# Fitting an antibody to an archaeal winged helix domain

A protein surface rich in charged side chains poses an awkward chemical problem. Its polar groups are already well served by water, so a binder must replace the interactions it displaces while fitting whatever nonpolar surface lies among them. Here an antibody Fv faced such a site on an ArnR1-like winged helix-turn-helix domain-containing protein from Archaea.

Target sequence: MDEGFILANKFRRVIFDELVSGETDIKRIWKKNRMIPRVAQRIIDEFISGGIVEKKGNTYVFTEEGKKLVETIGK

Starting antibody: VH: QVQLVQSGAEVKKPGASVKVSCKAFGYTFTSHVIHWVRQAPGQGLEWVGWINPDLNVTNYAQKFQGRVTMTRDTSISTAYMELSRLRSDDTAVYYCARPAQQGGELEIWGQGTMVTVSS VL: DIQMTQSPSSVSASVGDRVTIACRASESITSSLNWYQQRPGKAPQLLIYAASNLQSGVPSRFSGSGSGTDFTLTINSLQPEDFATYYCQQHYRTPYTFGGGTKLEIK

Co-folded model of the target and the binder:
Amino acid sequence: MDEGFILANKFRRVIFDELVSGETDIKRIWKKNRMIPRVAQRIIDEFISGGIVEKKGNTYVFTEEGKKLVETIGK
Amino acid sequence: QVQLVQSGAEVKKPGASVKVSCKAFGYTFTSHVIHWVRQAPGQGLEWVGWINPDLNVTNYAQKFQGRVTMTRDTSISTAYMELSRLRSDDTAVYYCARPAQQGGELEIWGQGTMVTVSS
Amino acid sequence: DIQMTQSPSSVSASVGDRVTIACRASESITSSLNWYQQRPGKAPQLLIYAASNLQSGVPSRFSGSGSGTDFTLTINSLQPEDFATYYCQQHYRTPYTFGGGTKLEIK
Repeated sequence: MDEGFILANKFRRVIFDELVSGETDIKRIWKKNRMIPRVAQRIIDEFISGGIVEKKGNTYVFTEEGKKLVETIGK
Repeated sequence: QVQLVQSGAEVKKPGASVKVSCKAFGYTFTSHVIHWVRQAPGQGLEWVGWINPDLNVTNYAQKFQGRVTMTRDTSISTAYMELSRLRSDDTAVYYCARPAQQGGELEIWGQGTMVTVSS
Repeated sequence: DIQMTQSPSSVSASVGDRVTIACRASESITSSLNWYQQRPGKAPQLLIYAASNLQSGVPSRFSGSGSGTDFTLTINSLQPEDFATYYCQQHYRTPYTFGGGTKLEIK
């Protein structure tokens, strides 16, 4: 999964940036941002299958691959 | 118990730098962002920025951009805030704070570090 | 930046009174608003998160309401220990700005 995939979609950007800021709960993210829950869940599932996010219990965190992508986008 | 313990009070001259430490206890240091908030004597609270200690990513209020640097040492569960080119209006208590388990609401606060900038 | 305006800047009230403190955001922040209590010489303490959720251990006489731009902290049946300064903070978009504070004095 690359930078372009995330930057091409506004909702992917929102979820990505919320995770960078330390938010780990997808429900809090979609409520804060007034997102449709199914859309938010689909995006987090895309990040998981793309190998940049993993689920730890009830939280979502970046993988080591995901952390490299965070560095790339922060440039 | 979850706790943030800050370094002691500092007295600095204008033009100097100060580095305040914030040591985390009772939780996995990299699992939460650390915020820095300051309060000048008799004044309100002012947000300085945050550091994500896992990602080593920072976000600073524009007012402090170019003068503040937030770092961390994960091996000792410690966050740092350094403020350079100090002036008298930087005199304040500097707090570190950690949000709740999954939010941005600042649940755990350090005891504060008084930084006095005087000639 | 999102500006947070608190009113009143100070209020003097008696034990048992009901006190209402207002906080207004310069743009919609949804419900991403926190309330803090700060006693003299102490660090702030979280009272309310997400506009209306009471933090664990906070007495039920405290309540919060509002969404969008207009928010309220209410203290029912004021107690002597409620002497403090109260701050709102938006957590919608950085910088996570605070209101100017409301100093509550107990007569």

All structures and binding effects described here were predicted by computation, and none was measured. Numbering is sequential along each chain. Antibody residues carry the label VH or VL, and all others belong to the target.

Initially, VH CDR-H2 lay against target V20, S21, F62 and K67, CDR-H3 reached D25 and R28, and the VL loops met K32 and R34. Each mutant was made from the running best and compared with it, beginning with the starting antibody.

## 1. VH W to N at position 50

Changing W to N at position 50 of VH was predicted to impair binding severely. The tryptophan had rested on target V20 and S21, and without it the antibody could not be placed reliably. A small polar amide probably could not replace the broad ring against this helix.

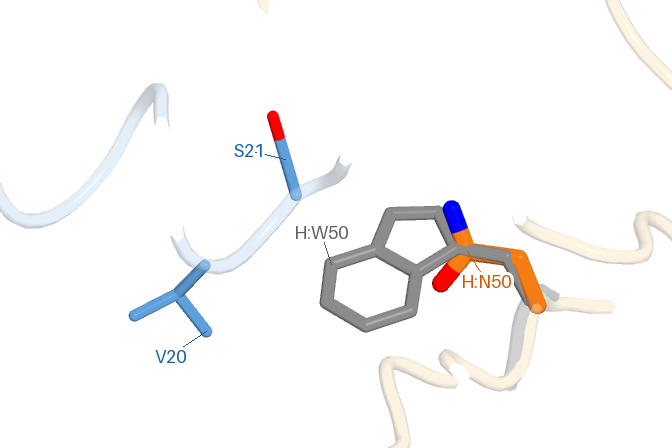
VH W to N at position 50, overlaid on the earlier pose, with the old side chain gray, the new one orange and target V20 and S21 blue. The close-ups each come from a single predicted structure, whose polar contacts are dashed; the description keeps to bonds found in a majority of the models.

## 2. VH A to P at position 100

Predicted affinity decreased sharply with A to P at position 100 of VH. The alanine had made no stable target contact, yet the mutant had no dependable binding orientation. Contacts did not explain this, though proline may have distorted CDR-H3.

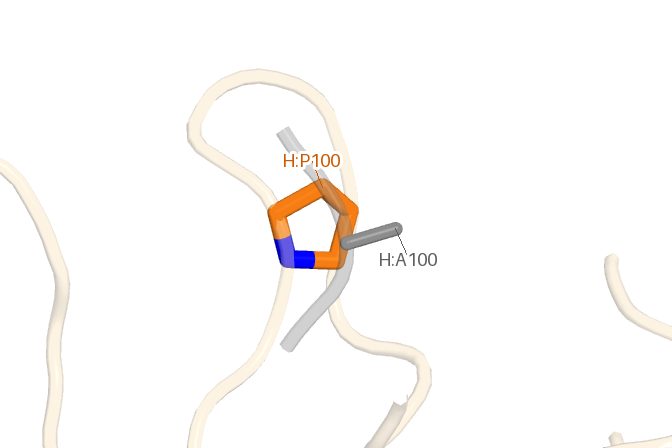
VH A to P at position 100, with no target residue near enough to draw.

## 3. VH E to P at position 105

The mutation E to P at position 105 of VH left predicted affinity about the same and was not kept. A salt bridge to target R28 disappeared, while VL S67 gained a hydrogen bond to R34, which may have offset the loss.

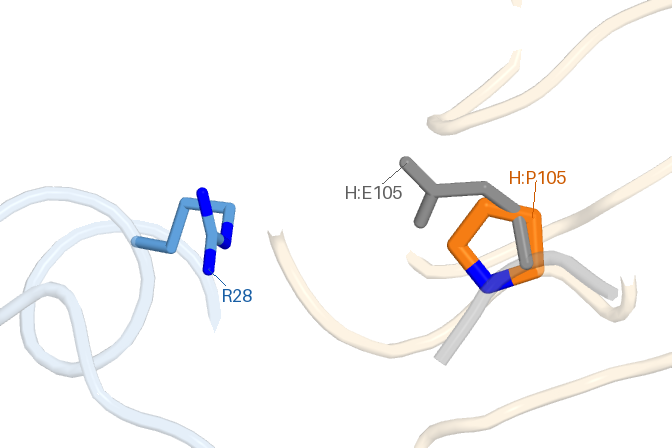
VH E to P at position 105, beside target R28.

## 4. VH V to G at position 57

In VH, V to G at position 57 was predicted to weaken binding greatly. Valine had packed against target V20, and the glycine mutant yielded no trustworthy complex. Removing the side chain likely cost hydrophobic packing and may also have loosened the loop.

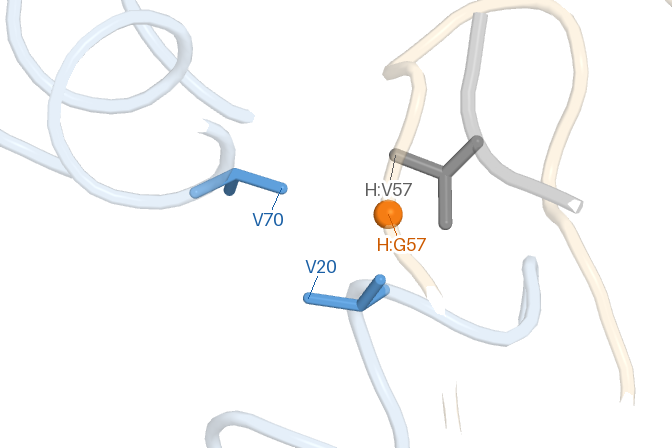
VH V to G at position 57, with target V20 and V70.

## 5. VH G to H at position 104

Predicted affinity increased with G to H at position 104 of VH, and this mutant became the running best. Glycine had only grazed target R28, whereas histidine formed a hydrogen bond to S21. Its ring, able to donate or accept such bonds, plausibly suited that polar partner.

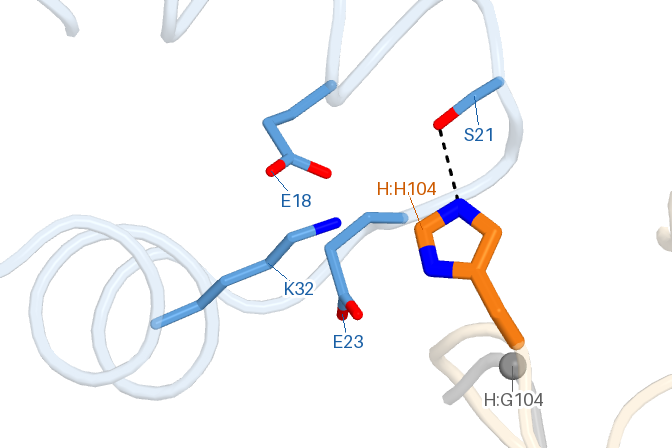
VH G to H at position 104, with target E18, S21, E23 and K32.

## 6. VH N to H at position 52

A large decrease in predicted affinity followed N to H at position 52 of VH. Asparagine had hydrogen-bonded to the backbone of target V20, and the mutant's placement was uncertain. Because a helical backbone has little freedom to adjust, even another polar side chain may have had the wrong geometry.

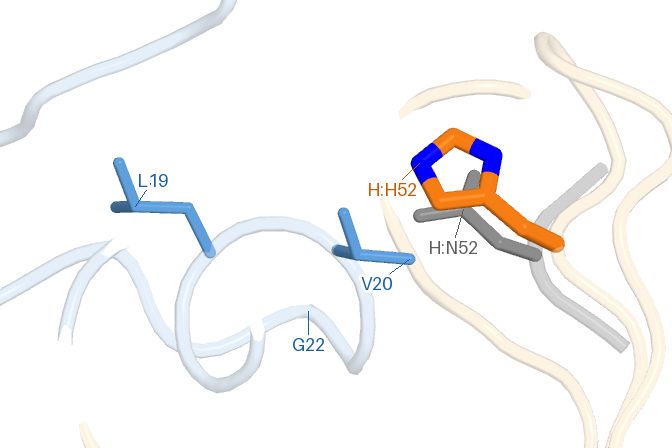
VH N to H at position 52, overlaid on the earlier pose, with target L19, V20 and G22.

## 7. VL S to G at position 32

The VL mutation S to G at position 32 was predicted to impair binding. Serine had brushed target K32, and glycine kept no lasting contact. So faint an interaction explained little, although extra flexibility in CDR-L1 may have contributed.

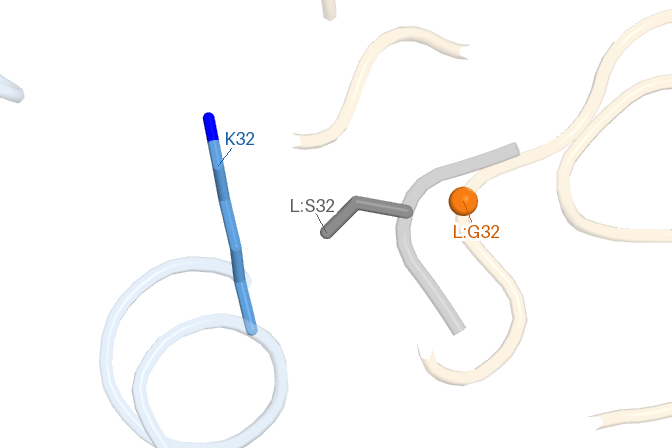
VL S to G at position 32, beside target K32.

## 8. VH H to L at position 104

With H to L at position 104 of VH, predicted affinity decreased, so histidine stayed. Leucine lay against target E23 but could not keep the hydrogen bond to S21. Bulk alone apparently did not satisfy this polar neighbourhood.

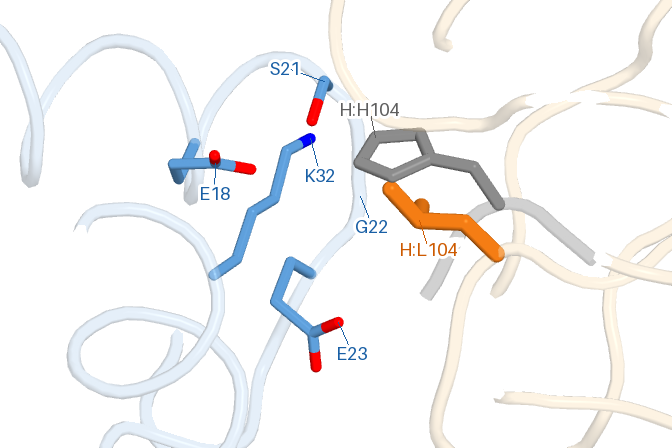
VH H to L at position 104, with target E18, S21, G22, E23 and K32.

## 9. VH E to P at position 105

Repeated with VH H104 in place, E to P at position 105 of VH was predicted to weaken binding. The salt bridge to target R28 vanished again, but now no replacement bond appeared, and VH Q102 also lost its packing against D25. The cost of this mutation seemed to depend on the surrounding loop.

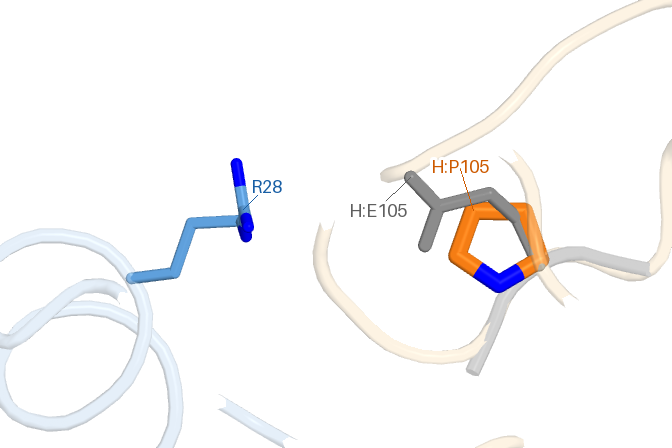
VH E to P at position 105, with target R28.

## 10. VH N to W at position 52

Mutating N to W at position 52 of VH was predicted to impair binding drastically. In place of a complex with a hydrogen bond to the target V20 backbone, no convincing arrangement emerged. Together with the histidine mutant, this suggested a position with little room for rings.

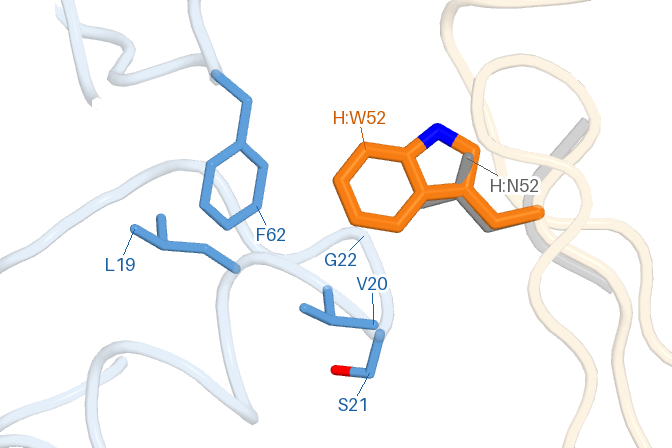
VH N to W at position 52, overlaid on the earlier pose, with target L19, V20, S21, G22 and F62.

## 11. VH P to Q at position 99

Changing P to Q at position 99 of VH was predicted to strengthen binding greatly, giving a new running best. Proline had made no persistent contact, while glutamine hydrogen-bonded to the backbone of target S21. Elsewhere, the VH Q101 backbone gained a hydrogen bond to T24, VH H104 packed against E23, and VL Y49 met R28. Such widespread changes suggested that releasing proline's backbone constraint let the interface settle differently.

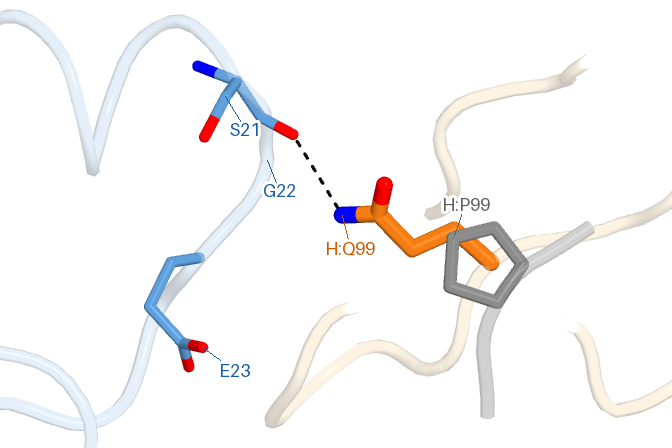
VH P to Q at position 99, with target S21, G22 and E23.

## 12. VH L to W at position 55

Predicted affinity decreased steeply after L to W at position 55 of VH. Leucine had nestled among target V20, F62 and K67, but the tryptophan mutant found no well-defined fit. The larger side chain was probably too bulky for this space.

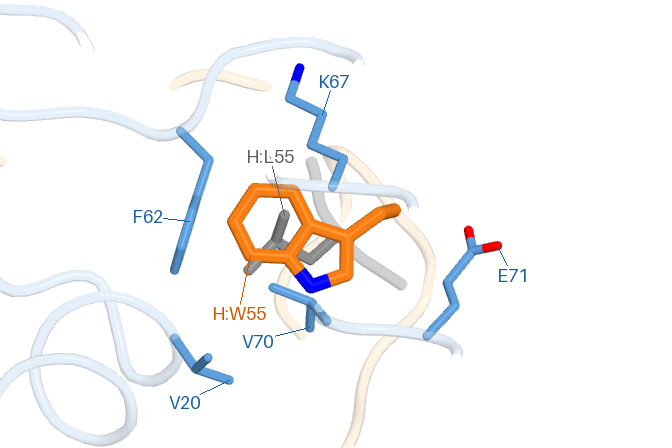
VH L to W at position 55, with target V20, F62, K67, V70 and E71.

## 13. VH Q to S at position 99

Predicted binding was essentially unchanged by Q to S at position 99 of VH, and glutamine was retained. Serine lost the bond to target S21, and CDR-H3 exchanged backbone hydrogen bonds: VH Q102 switched from R28 to T24, and VH G103 from E23 to G22. VH H104 also gained packing against S21. The earlier gain may therefore have owed more to removing proline than to glutamine's own bond.

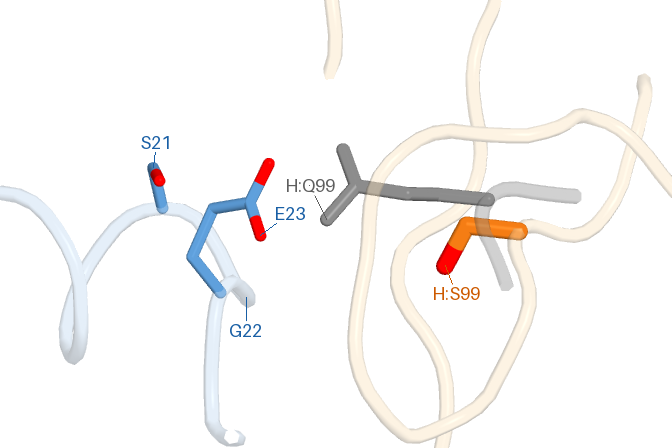
VH Q to S at position 99, with target S21, G22 and E23.

## 14. VL T to L at position 30

In VL, T to L at position 30 was predicted to weaken binding. Threonine had hydrogen-bonded to the target K32 backbone and leaned on R34. Leucine touched the same residues without that bond, and its nonpolar bulk may have suited their charged surroundings less well.

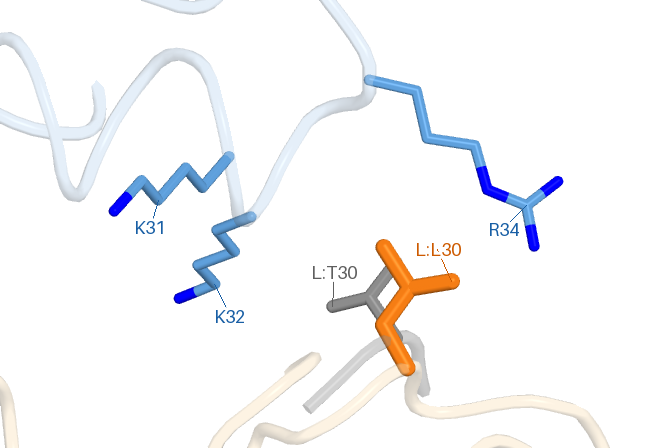
VL T to L at position 30, with target K31, K32 and R34.

## 15. VH L to I at position 55

The mutation L to I at position 55 of VH decreased predicted affinity. Isoleucine still contacted target V20, F62 and K67, although VL S28 lost a hydrogen bond to R34. The local contacts offered no explanation, but branching nearer the backbone may have shifted how the antibody sat.

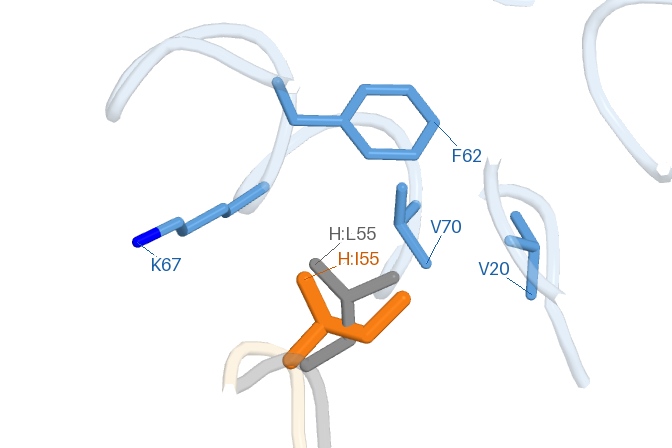
VH L to I at position 55, with target V20, F62, K67 and V70.

## 16. VH D to F at position 54

Changing D to F at position 54 of VH was predicted to improve binding, and the mutation was kept. Aspartate's salt bridge with target K67 gave way to phenylalanine packing against F62, E64 and K67, with a hydrogen bond from its backbone to K67. VH L55 also reached V70, and VH Q101 reached T59. Against this, VH R72 approached the like-charged K67, and VL T30 lost its bond to K32. An exposed salt bridge often yields little net energy, so covering an aromatic ring and the carbon stems of charged side chains may have been worth more.

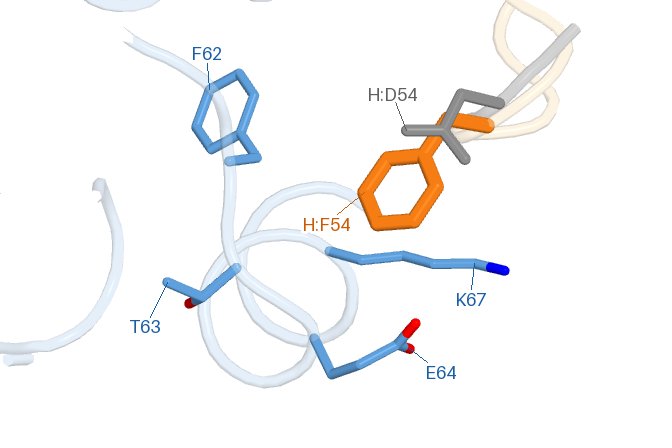
VH D to F at position 54, with target F62, T63, E64 and K67.

## The resulting antibody and what the target wanted

The overall best carried three VH mutations: D to F at position 54, P to Q at position 99, and G to H at position 104. Its predicted affinity was far greater than the starting antibody's, and its interface was modelled with confidence.

Final antibody: VH: QVQLVQSGAEVKKPGASVKVSCKAFGYTFTSHVIHWVRQAPGQGLEWVGWINPFLNVTNYAQKFQGRVTMTRDTSISTAYMELSRLRSDDTAVYYCARQAQQGHELEIWGQGTMVTVSS VL: DIQMTQSPSSVSASVGDRVTIACRASESITSSLNWYQQRPGKAPQLLIYAASNLQSGVPSRFSGSGSGTDFTLTINSLQPEDFATYYCQQHYRTPYTFGGGTKLEIK

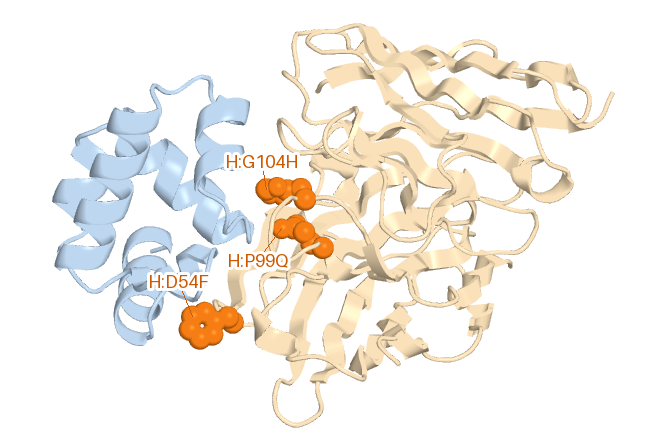
The whole final complex, with the target pale blue, the antibody pale orange and side chains that differ from the start as orange spheres.

The predictions favored closely fitted nonpolar side chains around target V20, F62 and K67: a broad ring at VH 50, phenylalanine at VH 54, leucine at VH 55 and valine at VH 57. Among them, the compact amide of VH N52 bonded to the target backbone.

Along target S21 to R28, they favored polar partners: glutamine or serine at VH 99, a hydrogen-bonding histidine at VH 104 and, alongside that histidine, glutamate at VH 105. Near target K32 and R34, small hydroxyl side chains were preferred at VL 30 and 32, while the backbones of VL H91 and VL Y92, positions never varied, held K32.

The changes to avoid, by these predictions, were rings at VH 52, extra bulk or altered branching at VH 55, trimmed side chains at VH 50, VH 57 or VL 32, and leucine at VH 104 or VL 30. Proline was strongly disfavored at VH 99 and 100, and was at best neutral at VH 105.